Side-chain replacements in a minibinder against a Bacillaceae DUF2487 family protein

The binder covered a surface of the target, a DUF2487 family protein from Bacillaceae, centred on a short, basic loop with exposed backbone. Flanking the loop were a helix near the N-terminus and another near the C-terminus, both offering a mixture of polar and nonpolar side chains.

Target sequence: MKWQAKEVDLYLQAREYVDTAIVPLIPISWGNELKSTVQMGEFITLISDELERQFKGRVFQFPPYTYLKSEKVEDRLTRINMLDDHLKEHGFDFIVYLTSDIDWKQIETEMKDTLLWIPSIPLEHMEPKYKQETLSNQIKQMLPIMTNKWQKPKNEEN

The starting binder, 66 residues forming two helices: SLAERKRKAEEFIAGISDALAEIEEILKEDEEEGDGEEDEENFEAVRGYLDHNKRLKDHLEAFIAQ

Folding the sequences together gives this model.
Amino acid sequence: MKWQAKEVDLYLQAREYVDTAIVPLIPISWGNELKSTVQMGEFITLISDELERQFKGRVFQFPPYTYLKSEKVEDRLTRINMLDDHLKEHGFDFIVYLTSDIDWKQIETEMKDTLLWIPSIPLEHMEPKYKQETLSNQIKQMLPIMTNKWQKPKNEEN
Amino acid sequence: SLAERKRKAEEFIAGISDALAEIEEILKEDEEEGDGEEDEENFEAVRGYLDHNKRLKDHLEAFIAQ
Repeated sequence: MKWQAKEVDLYLQAREYVDTAIVPLIPISWGNELKSTVQMGEFITLISDELERQFKGRVFQFPPYTYLKSEKVEDRLTRINMLDDHLKEHGFDFIVYLTSDIDWKQIETEMKDTLLWIPSIPLEHMEPKYKQETLSNQIKQMLPIMTNKWQKPKNEEN
Repeated sequence: SLAERKRKAEEFIAGISDALAEIEEILKEDEEEGDGEEDEENFEAVRGYLDHNKRLKDHLEAFIAQ
């Protein structure tokens, strides 16, 4: 499901089964890295869209979490963990943050839920067939990560 | 409207079914190309997900039938 007004009534009807949040992490930075920063965000958006499609039913795709690459680590952790707590209170027992940014990977152990770090792949000049094949291969690698995560929920064996 | 909510639920069920068929095809390809002890654990995890979505579909079908 997606963060769209037209899907809210369906979500409320099926809420107890829609327990997994996908939160795409989208960087903002200016300067010499502007183009690569934008490309990273576009890649994460494509992966996020494909994950929602592949795991349609159980997965809720959230609005992009936008962040400044220059922000302090303490502020970043405070803000993301506040979001995490809020989603947990509202029935999202499984939260997956999607990123290609190594800065998130360096603080992963201080996050409360799953960080799915994916190396950014430059898709801009690929033929549509190879682009789709590349996305499909990424989803195949994520499949066991997602399904095994659901198999062993935190304190939810009952 | 109730009719529109039921039609949305039907579309969603169809979308779930299509996505599950793709996952089953992925697993079929993996069995043919490679296997191991990890493959058995992964298959069990995928069956758990398939069961979850079956319960979701059944729940929405009951809503549609009202």

All structures and outcomes here were computed, so each verdict reflects a predicted interface and not a measured affinity.

Variant 1 introduced p.Asn53Trp and p.His59Phe into the starting design's second helix. Asn53 had hydrogen-bonded to the backbone of target Lys56, while His59 had bonded to the backbone of target Gln13 and rested against Tyr17. The modelled interface deteriorated sharply. No reliable bound arrangement emerged, so the cause is uncertain, although both replacements removed polar groups that had engaged the target's backbone.

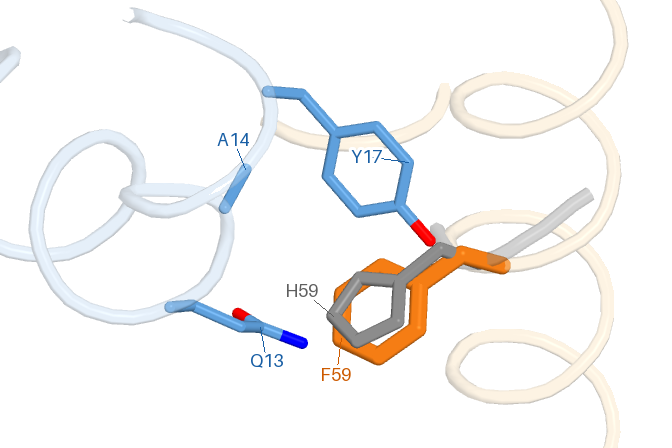
p.His59Phe, with the old side chain gray, the new one orange, and target Gln13, Ala14 and Tyr17 blue. Each close-up shows one of several predicted models, with close polar atoms joined by dashes; the discussion ignores those that don't recur across predictions.

Variant 2 paired p.His59Phe with p.Ala45Leu, also in the second helix, where alanine had sat against target Thr147, Asn148 and Gln151. It was far inferior to the start by the score. Leu45 kept those neighbours, but binder Asn42 lost its hydrogen bond to target Asn148. Phe59 touched target Gln13, Ala14 and Tyr17 without histidine's backbone bond. That missing bond may explain both losses involving Phe59, though the replacement was never tested alone.

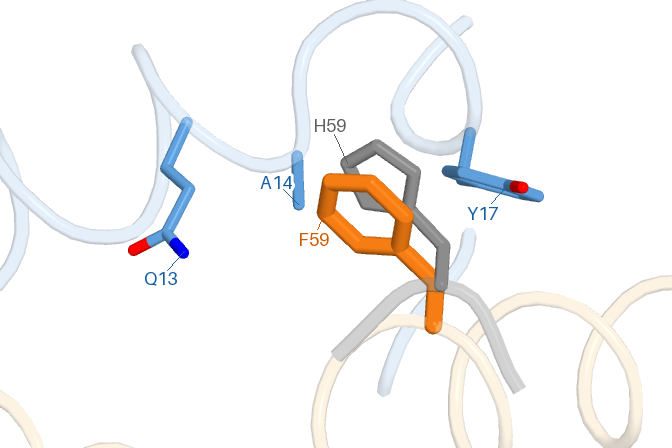
p.His59Phe beside target Gln13, Ala14 and Tyr17.

Variant 3 changed the first helix with p.Gly15Glu and p.Ile23Thr. Gly15 had scarcely reached target Lys56, and Ile23 had lain against target Gln54, Phe55 and Leu143. The modelled interface improved, making this the running best. Glu15 formed a salt bridge with Lys56, and Thr23 traded isoleucine's packing for a hydrogen bond to Gln54, which binder Ala19 no longer contacted. Either new polar pairing could have helped.

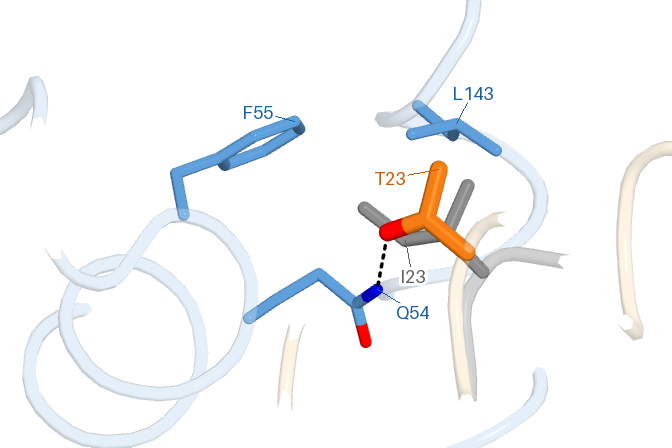
p.Ile23Thr with target Gln54, Phe55 and Leu143.

Variant 4 added p.Asn42Asp and p.Val46Ile to that design. In the second helix, Asn42 had hydrogen-bonded to target Asn148 and Val46 had touched target Thr147. The score hardly moved, and neither replacement was kept. Asp42 preserved the bond and reached target Pro144, while Ile46 added target Leu143. These similarly shaped side chains apparently did much the same jobs.

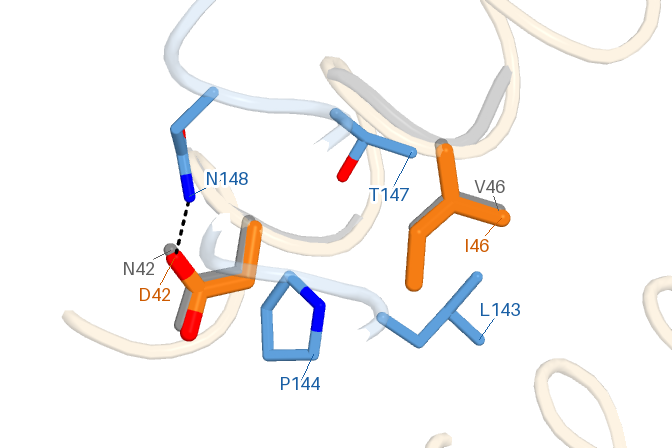
p.Asn42Asp and p.Val46Ile near target Leu143, Pro144, Thr147 and Asn148.

Variant 5 carried p.Ile16Glu and p.Asn53Thr, one on each helix. Ile16 had covered target Lys56 and Gly57, and Asn53 had bonded to the target backbone at Lys56 and Arg58. A predicted loss followed. Both new residues only grazed the loop. Glutamate probably substituted poorly for nonpolar packing, and threonine may have been too short to make the bonds.

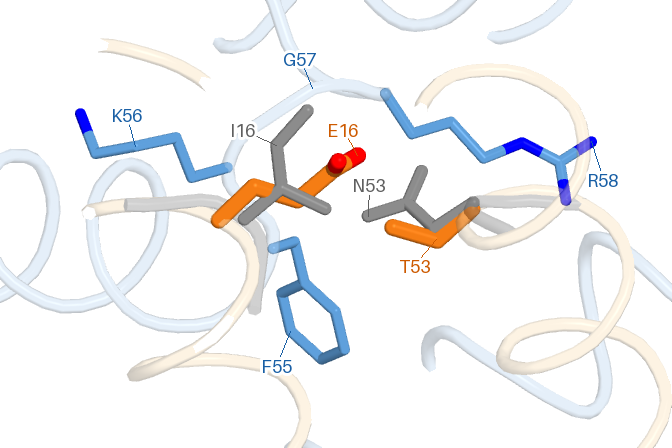
p.Asn53Thr and p.Ile16Glu around target Phe55, Lys56, Gly57 and Arg58.

In variant 6, p.Ile26Trp replaced a first-helix contact with target Lys140 and Leu143, and p.Leu56Lys a second-helix contact with target Tyr17 and Gly57. The modelled interface deteriorated greatly. Both residues kept their neighbours, and the new lysine even bonded to the Gly57 backbone, so the contacts offer no clear explanation. Partly burying a charge, or accommodating tryptophan, may have been costly.

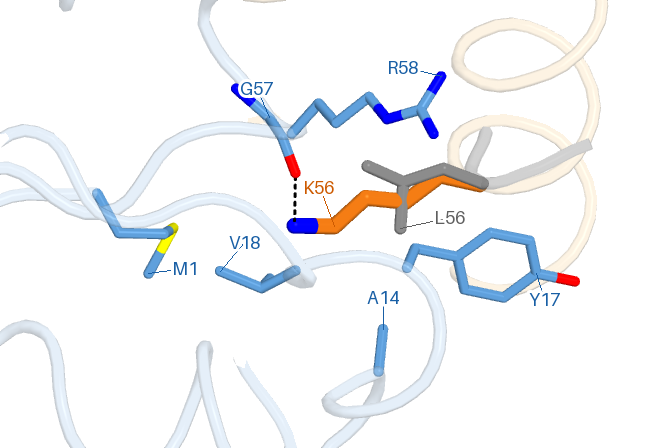
p.Leu56Lys among target residues including Ala14, Tyr17 and Gly57.

Variant 7 combined the reversion p.Thr23Ile with p.Asp30Ser. Thr23 had bonded to target Gln54, whereas Asp30, further along the first helix, had no lasting partner. The result was level with the running best, which stayed. Ile23 regained its original packing and Ser30 remained unengaged. Since either residue seemed to serve at position 23, Glu15 was the likelier source of the earlier gain.

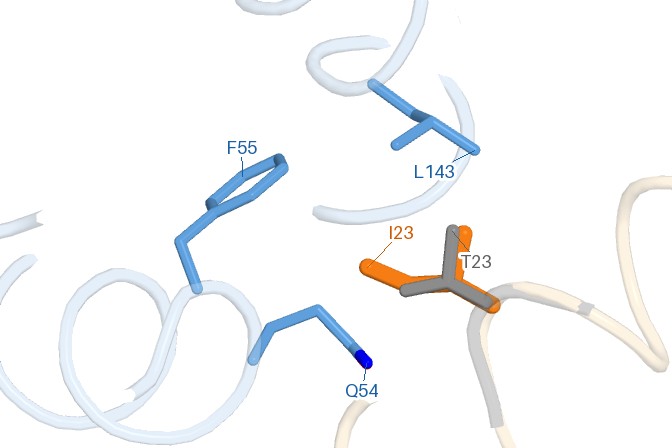
p.Thr23Ile facing target Gln54, Phe55 and Leu143.

Variant 8 placed p.Glu41Leu and p.His52Ile in the second helix. Glu41 had only brushed target Asn148, while His52 had contacted target Tyr17 and Arg58 and bonded to the Tyr17 backbone. The predicted loss was large. Leu41 reached target Leu143 and Pro144, but Ile52 retained only Arg58, and binder Asn42 lost its bond to Asn148. Added nonpolar contact seemingly could not make up for the lost hydrogen bonds.

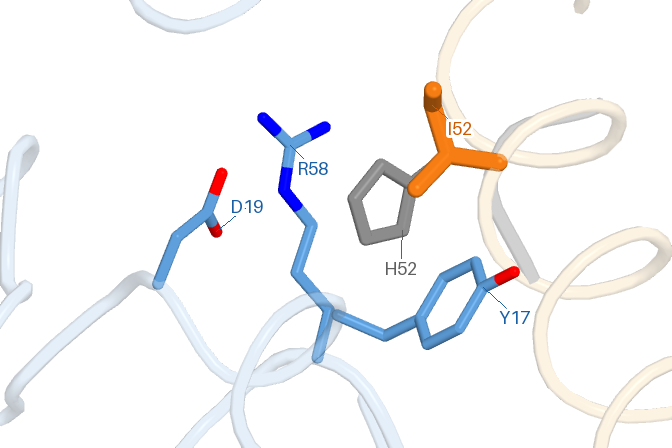
p.His52Ile beside target Tyr17, Asp19 and Arg58.

Variant 9 joined p.Thr23Ile to p.Leu56Arg, replacing the threonine bonded to target Gln54 and the leucine lying on target Tyr17 and Gly57. By the score it was far inferior. Ile23 packed as before and Arg56 bonded to the target backbone at Leu10 and Gly57, but binder Arg5 and His59 lost their bonds to target Gln13. Because Ile23 had been tolerated, arginine was the probable cause, perhaps as a long cation unsuited to a site beside the basic loop.

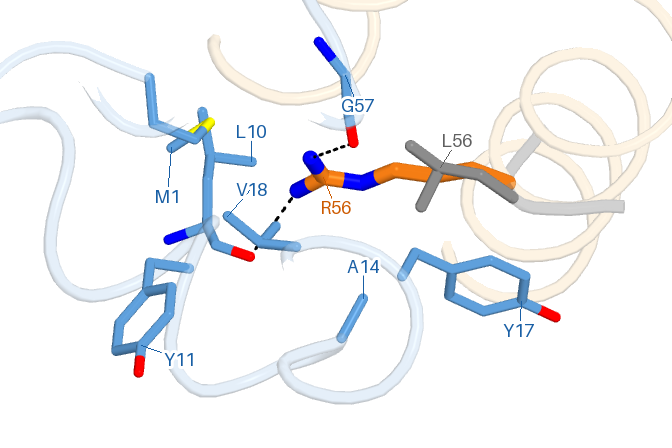
p.Leu56Arg among target residues including Leu10, Tyr17 and Gly57.

Variant 10 comprised p.Asp30Asn, at a position without a stable contact, and p.Phe63Leu, where the ring near the binder's C-terminus had leaned on target Gln13. The modelled interface was about as good as before, and neither was adopted. Asn30 stayed free and Leu63 still met Gln13, although binder Arg5 lost its bond there. An aromatic ring appeared unnecessary.

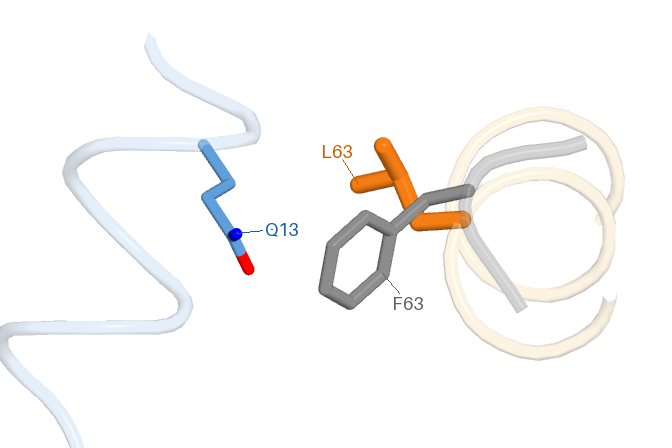
p.Phe63Leu next to target Gln13.

Variant 11 brought p.Ala45Ser and p.Tyr49Phe to the second helix. Ala45 had faced target Thr147, Asn148 and Gln151, and Tyr49 had nestled among target Phe55, Arg58, Thr147 and Trp150. This was a predicted gain and became the running best. Ser45 added hydrogen bonds to Thr147 and Asn148, and Phe49 kept the ring's contacts, though binder Glu15 lost its salt bridge. A small hydroxyl plausibly suited the polar site, and a plain ring the largely aromatic one, but their contributions were not separated.

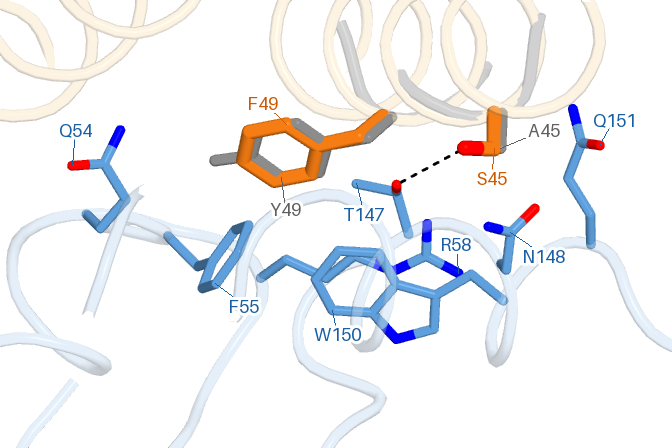
p.Tyr49Phe and p.Ala45Ser with target residues including Phe55, Thr147, Asn148 and Trp150.

Built on this new design, variant 12 made p.Glu15Arg and p.Ala19Thr in the first helix. Glu15 had rested on target Lys56, and Ala19 had lightly touched target Arg53, Gln54 and Lys56. The modelled interface deteriorated steeply. Thr19 bonded to the Arg53 backbone, but Arg15 put a positive charge beside Lys56, and binder Ile16, Thr23 and Ile26 each lost some packing. Repulsion, crowding at position 19, or both could account for this.

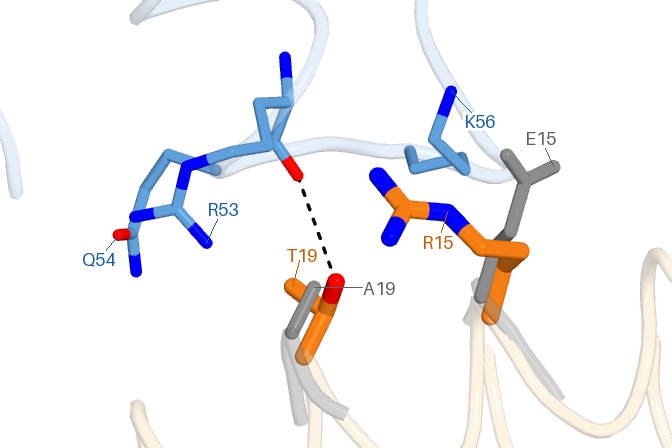
p.Ala19Thr and p.Glu15Arg near target Arg53, Gln54 and Lys56.

Variant 13 used p.Ala19Leu and p.Glu44Asn. Both old residues had made only glancing contact, Ala19 around target Gln54 and second-helix Glu44 with target Gln151. A large predicted loss resulted. Leu19 met target Lys56 and Asn44 made a backbone hydrogen bond with Gln151, but binder Thr23 lost its contacts and binder Ile16 left target Gly57. As with threonine, extra bulk at position 19 may have disturbed the first helix's fit.

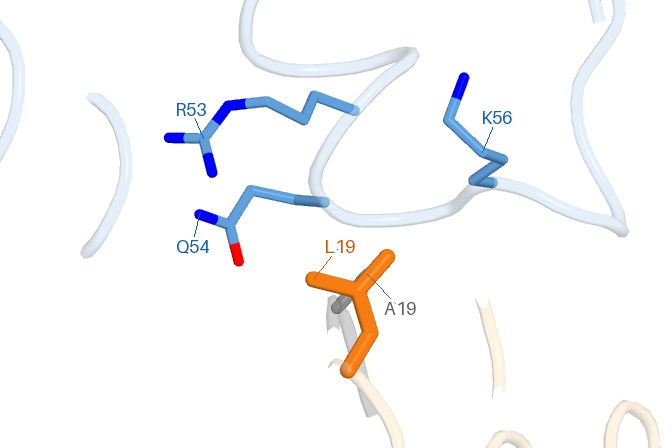
p.Ala19Leu opposite target Arg53, Gln54 and Lys56.

Variant 14 repeated p.Asn42Asp and p.Val46Ile on the newer running best, where Asn42 already contacted target Pro144 and Asn148, and Val46 target Leu143 and Thr147. Again the score showed no real difference, and the pair was dropped. The contacts were unchanged, consistent with both positions accepting close substitutes.

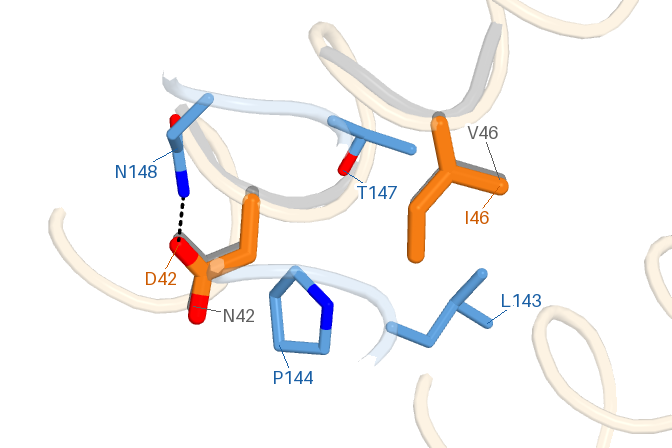
p.Asn42Asp and p.Val46Ile alongside target Leu143, Pro144, Thr147 and Asn148.

Variant 15 coupled p.Ala9Trp with p.Asn53Glu. Ala9, in the first helix, had just reached target Leu10, and Asn53 had bonded to the backbone of target Lys56. With neither a predicted gain nor a loss, the running best stood. Trp9 spread over target Leu10 and Gln13, while Glu53 lost the bond. The effects may have cancelled, or that bond may have been dispensable.

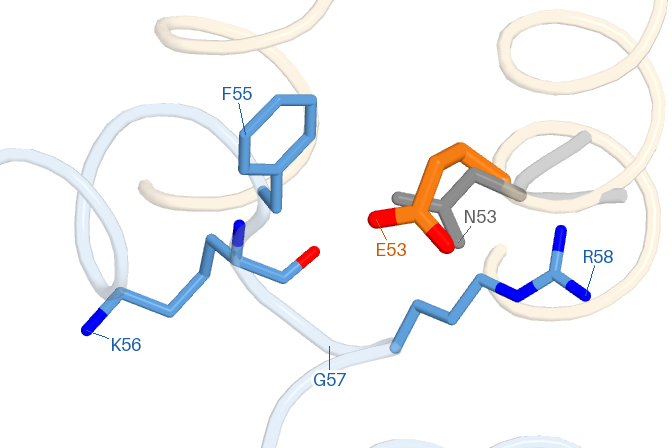
p.Asn53Glu by target Phe55, Lys56, Gly57 and Arg58.

Variant 16 contained p.Thr23His and p.Leu56Ser. Thr23 had engaged target Gln54 and Leu143, and Leu56 target Tyr17 and Gly57. It proved greatly inferior by the score. His23 bonded to the Gln54 backbone and touched target Phe55 and Leu143, but Ser56 no longer reached Gly57, and binder Val46 and Phe49 lost some packing. Losing leucine's nonpolar bulk would fit all the losses at position 56, though histidine may have contributed.

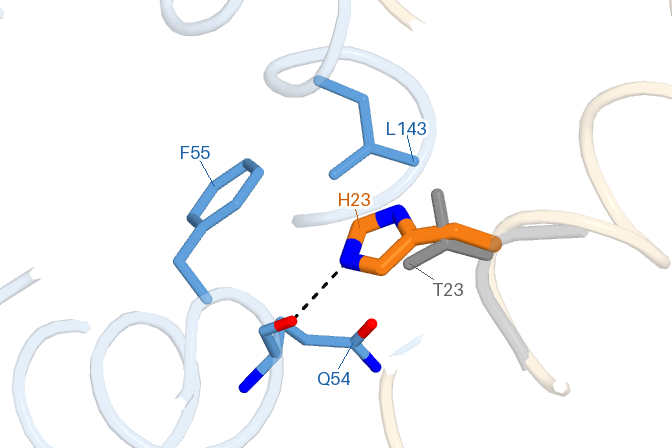
p.Thr23His beside target Gln54, Phe55 and Leu143.

Variant 17 introduced p.Glu22Gln and p.Glu44Tyr. First-helix Glu22 had formed a salt bridge with target Arg53, and Glu44 had skimmed target Gln151. The modelled interface deteriorated. Gln22 only grazed target Gln54 and Tyr44 remained peripheral, so the missing charge pair was the likelier cause.

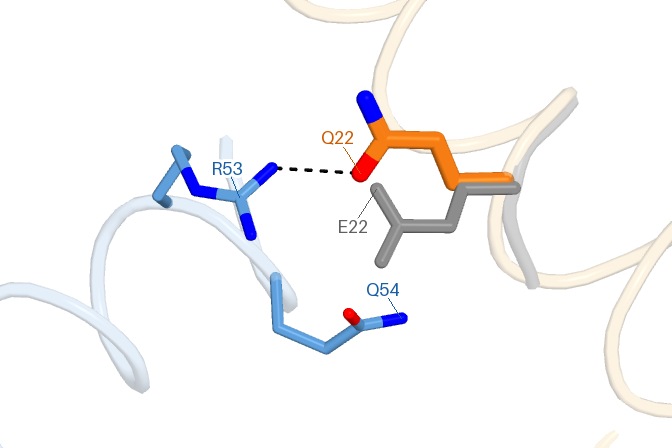
p.Glu22Gln near target Arg53 and Gln54.

The overall best was variant 11, carrying p.Gly15Glu, p.Ile23Thr, p.Ala45Ser and p.Tyr49Phe. It was superior to the start by the score, and its interface was confidently predicted.

Final sequence: SLAERKRKAEEFIAEISDALAETEEILKEDEEEGDGEEDEENFESVRGFLDHNKRLKDHLEAFIAQ

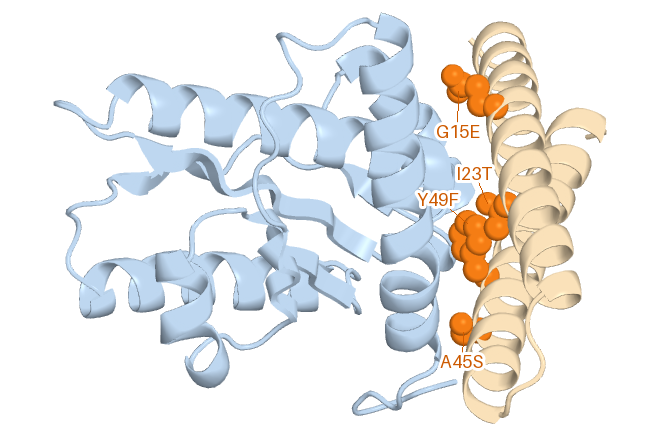
The final complex, with the target pale blue, the binder pale orange, and side chains differing from the start as orange spheres.

Against this target, the predictions favored acidic residues at binder positions 15 and 22, facing target Lys56 and Arg53. The preferred design kept nonpolar Phe12, Ile16 and Leu56 over the target's loop, and Ile26 and Val46 on its C-terminal helix. It also had a small hydrogen-bonding residue at 45, an aromatic ring at 49, and histidines at 52 and 59 bonded to the target's backbone. Position 23 accepted threonine or isoleucine, and 42, 46 and 63 tolerated conservative changes.

The predictions disfavored positive charge at 15, charged or small polar residues at 56, larger side chains at 19, leucine at 45, and nonpolar substitutes for the histidines. Because replacements came in pairs, these preferences remain inferences.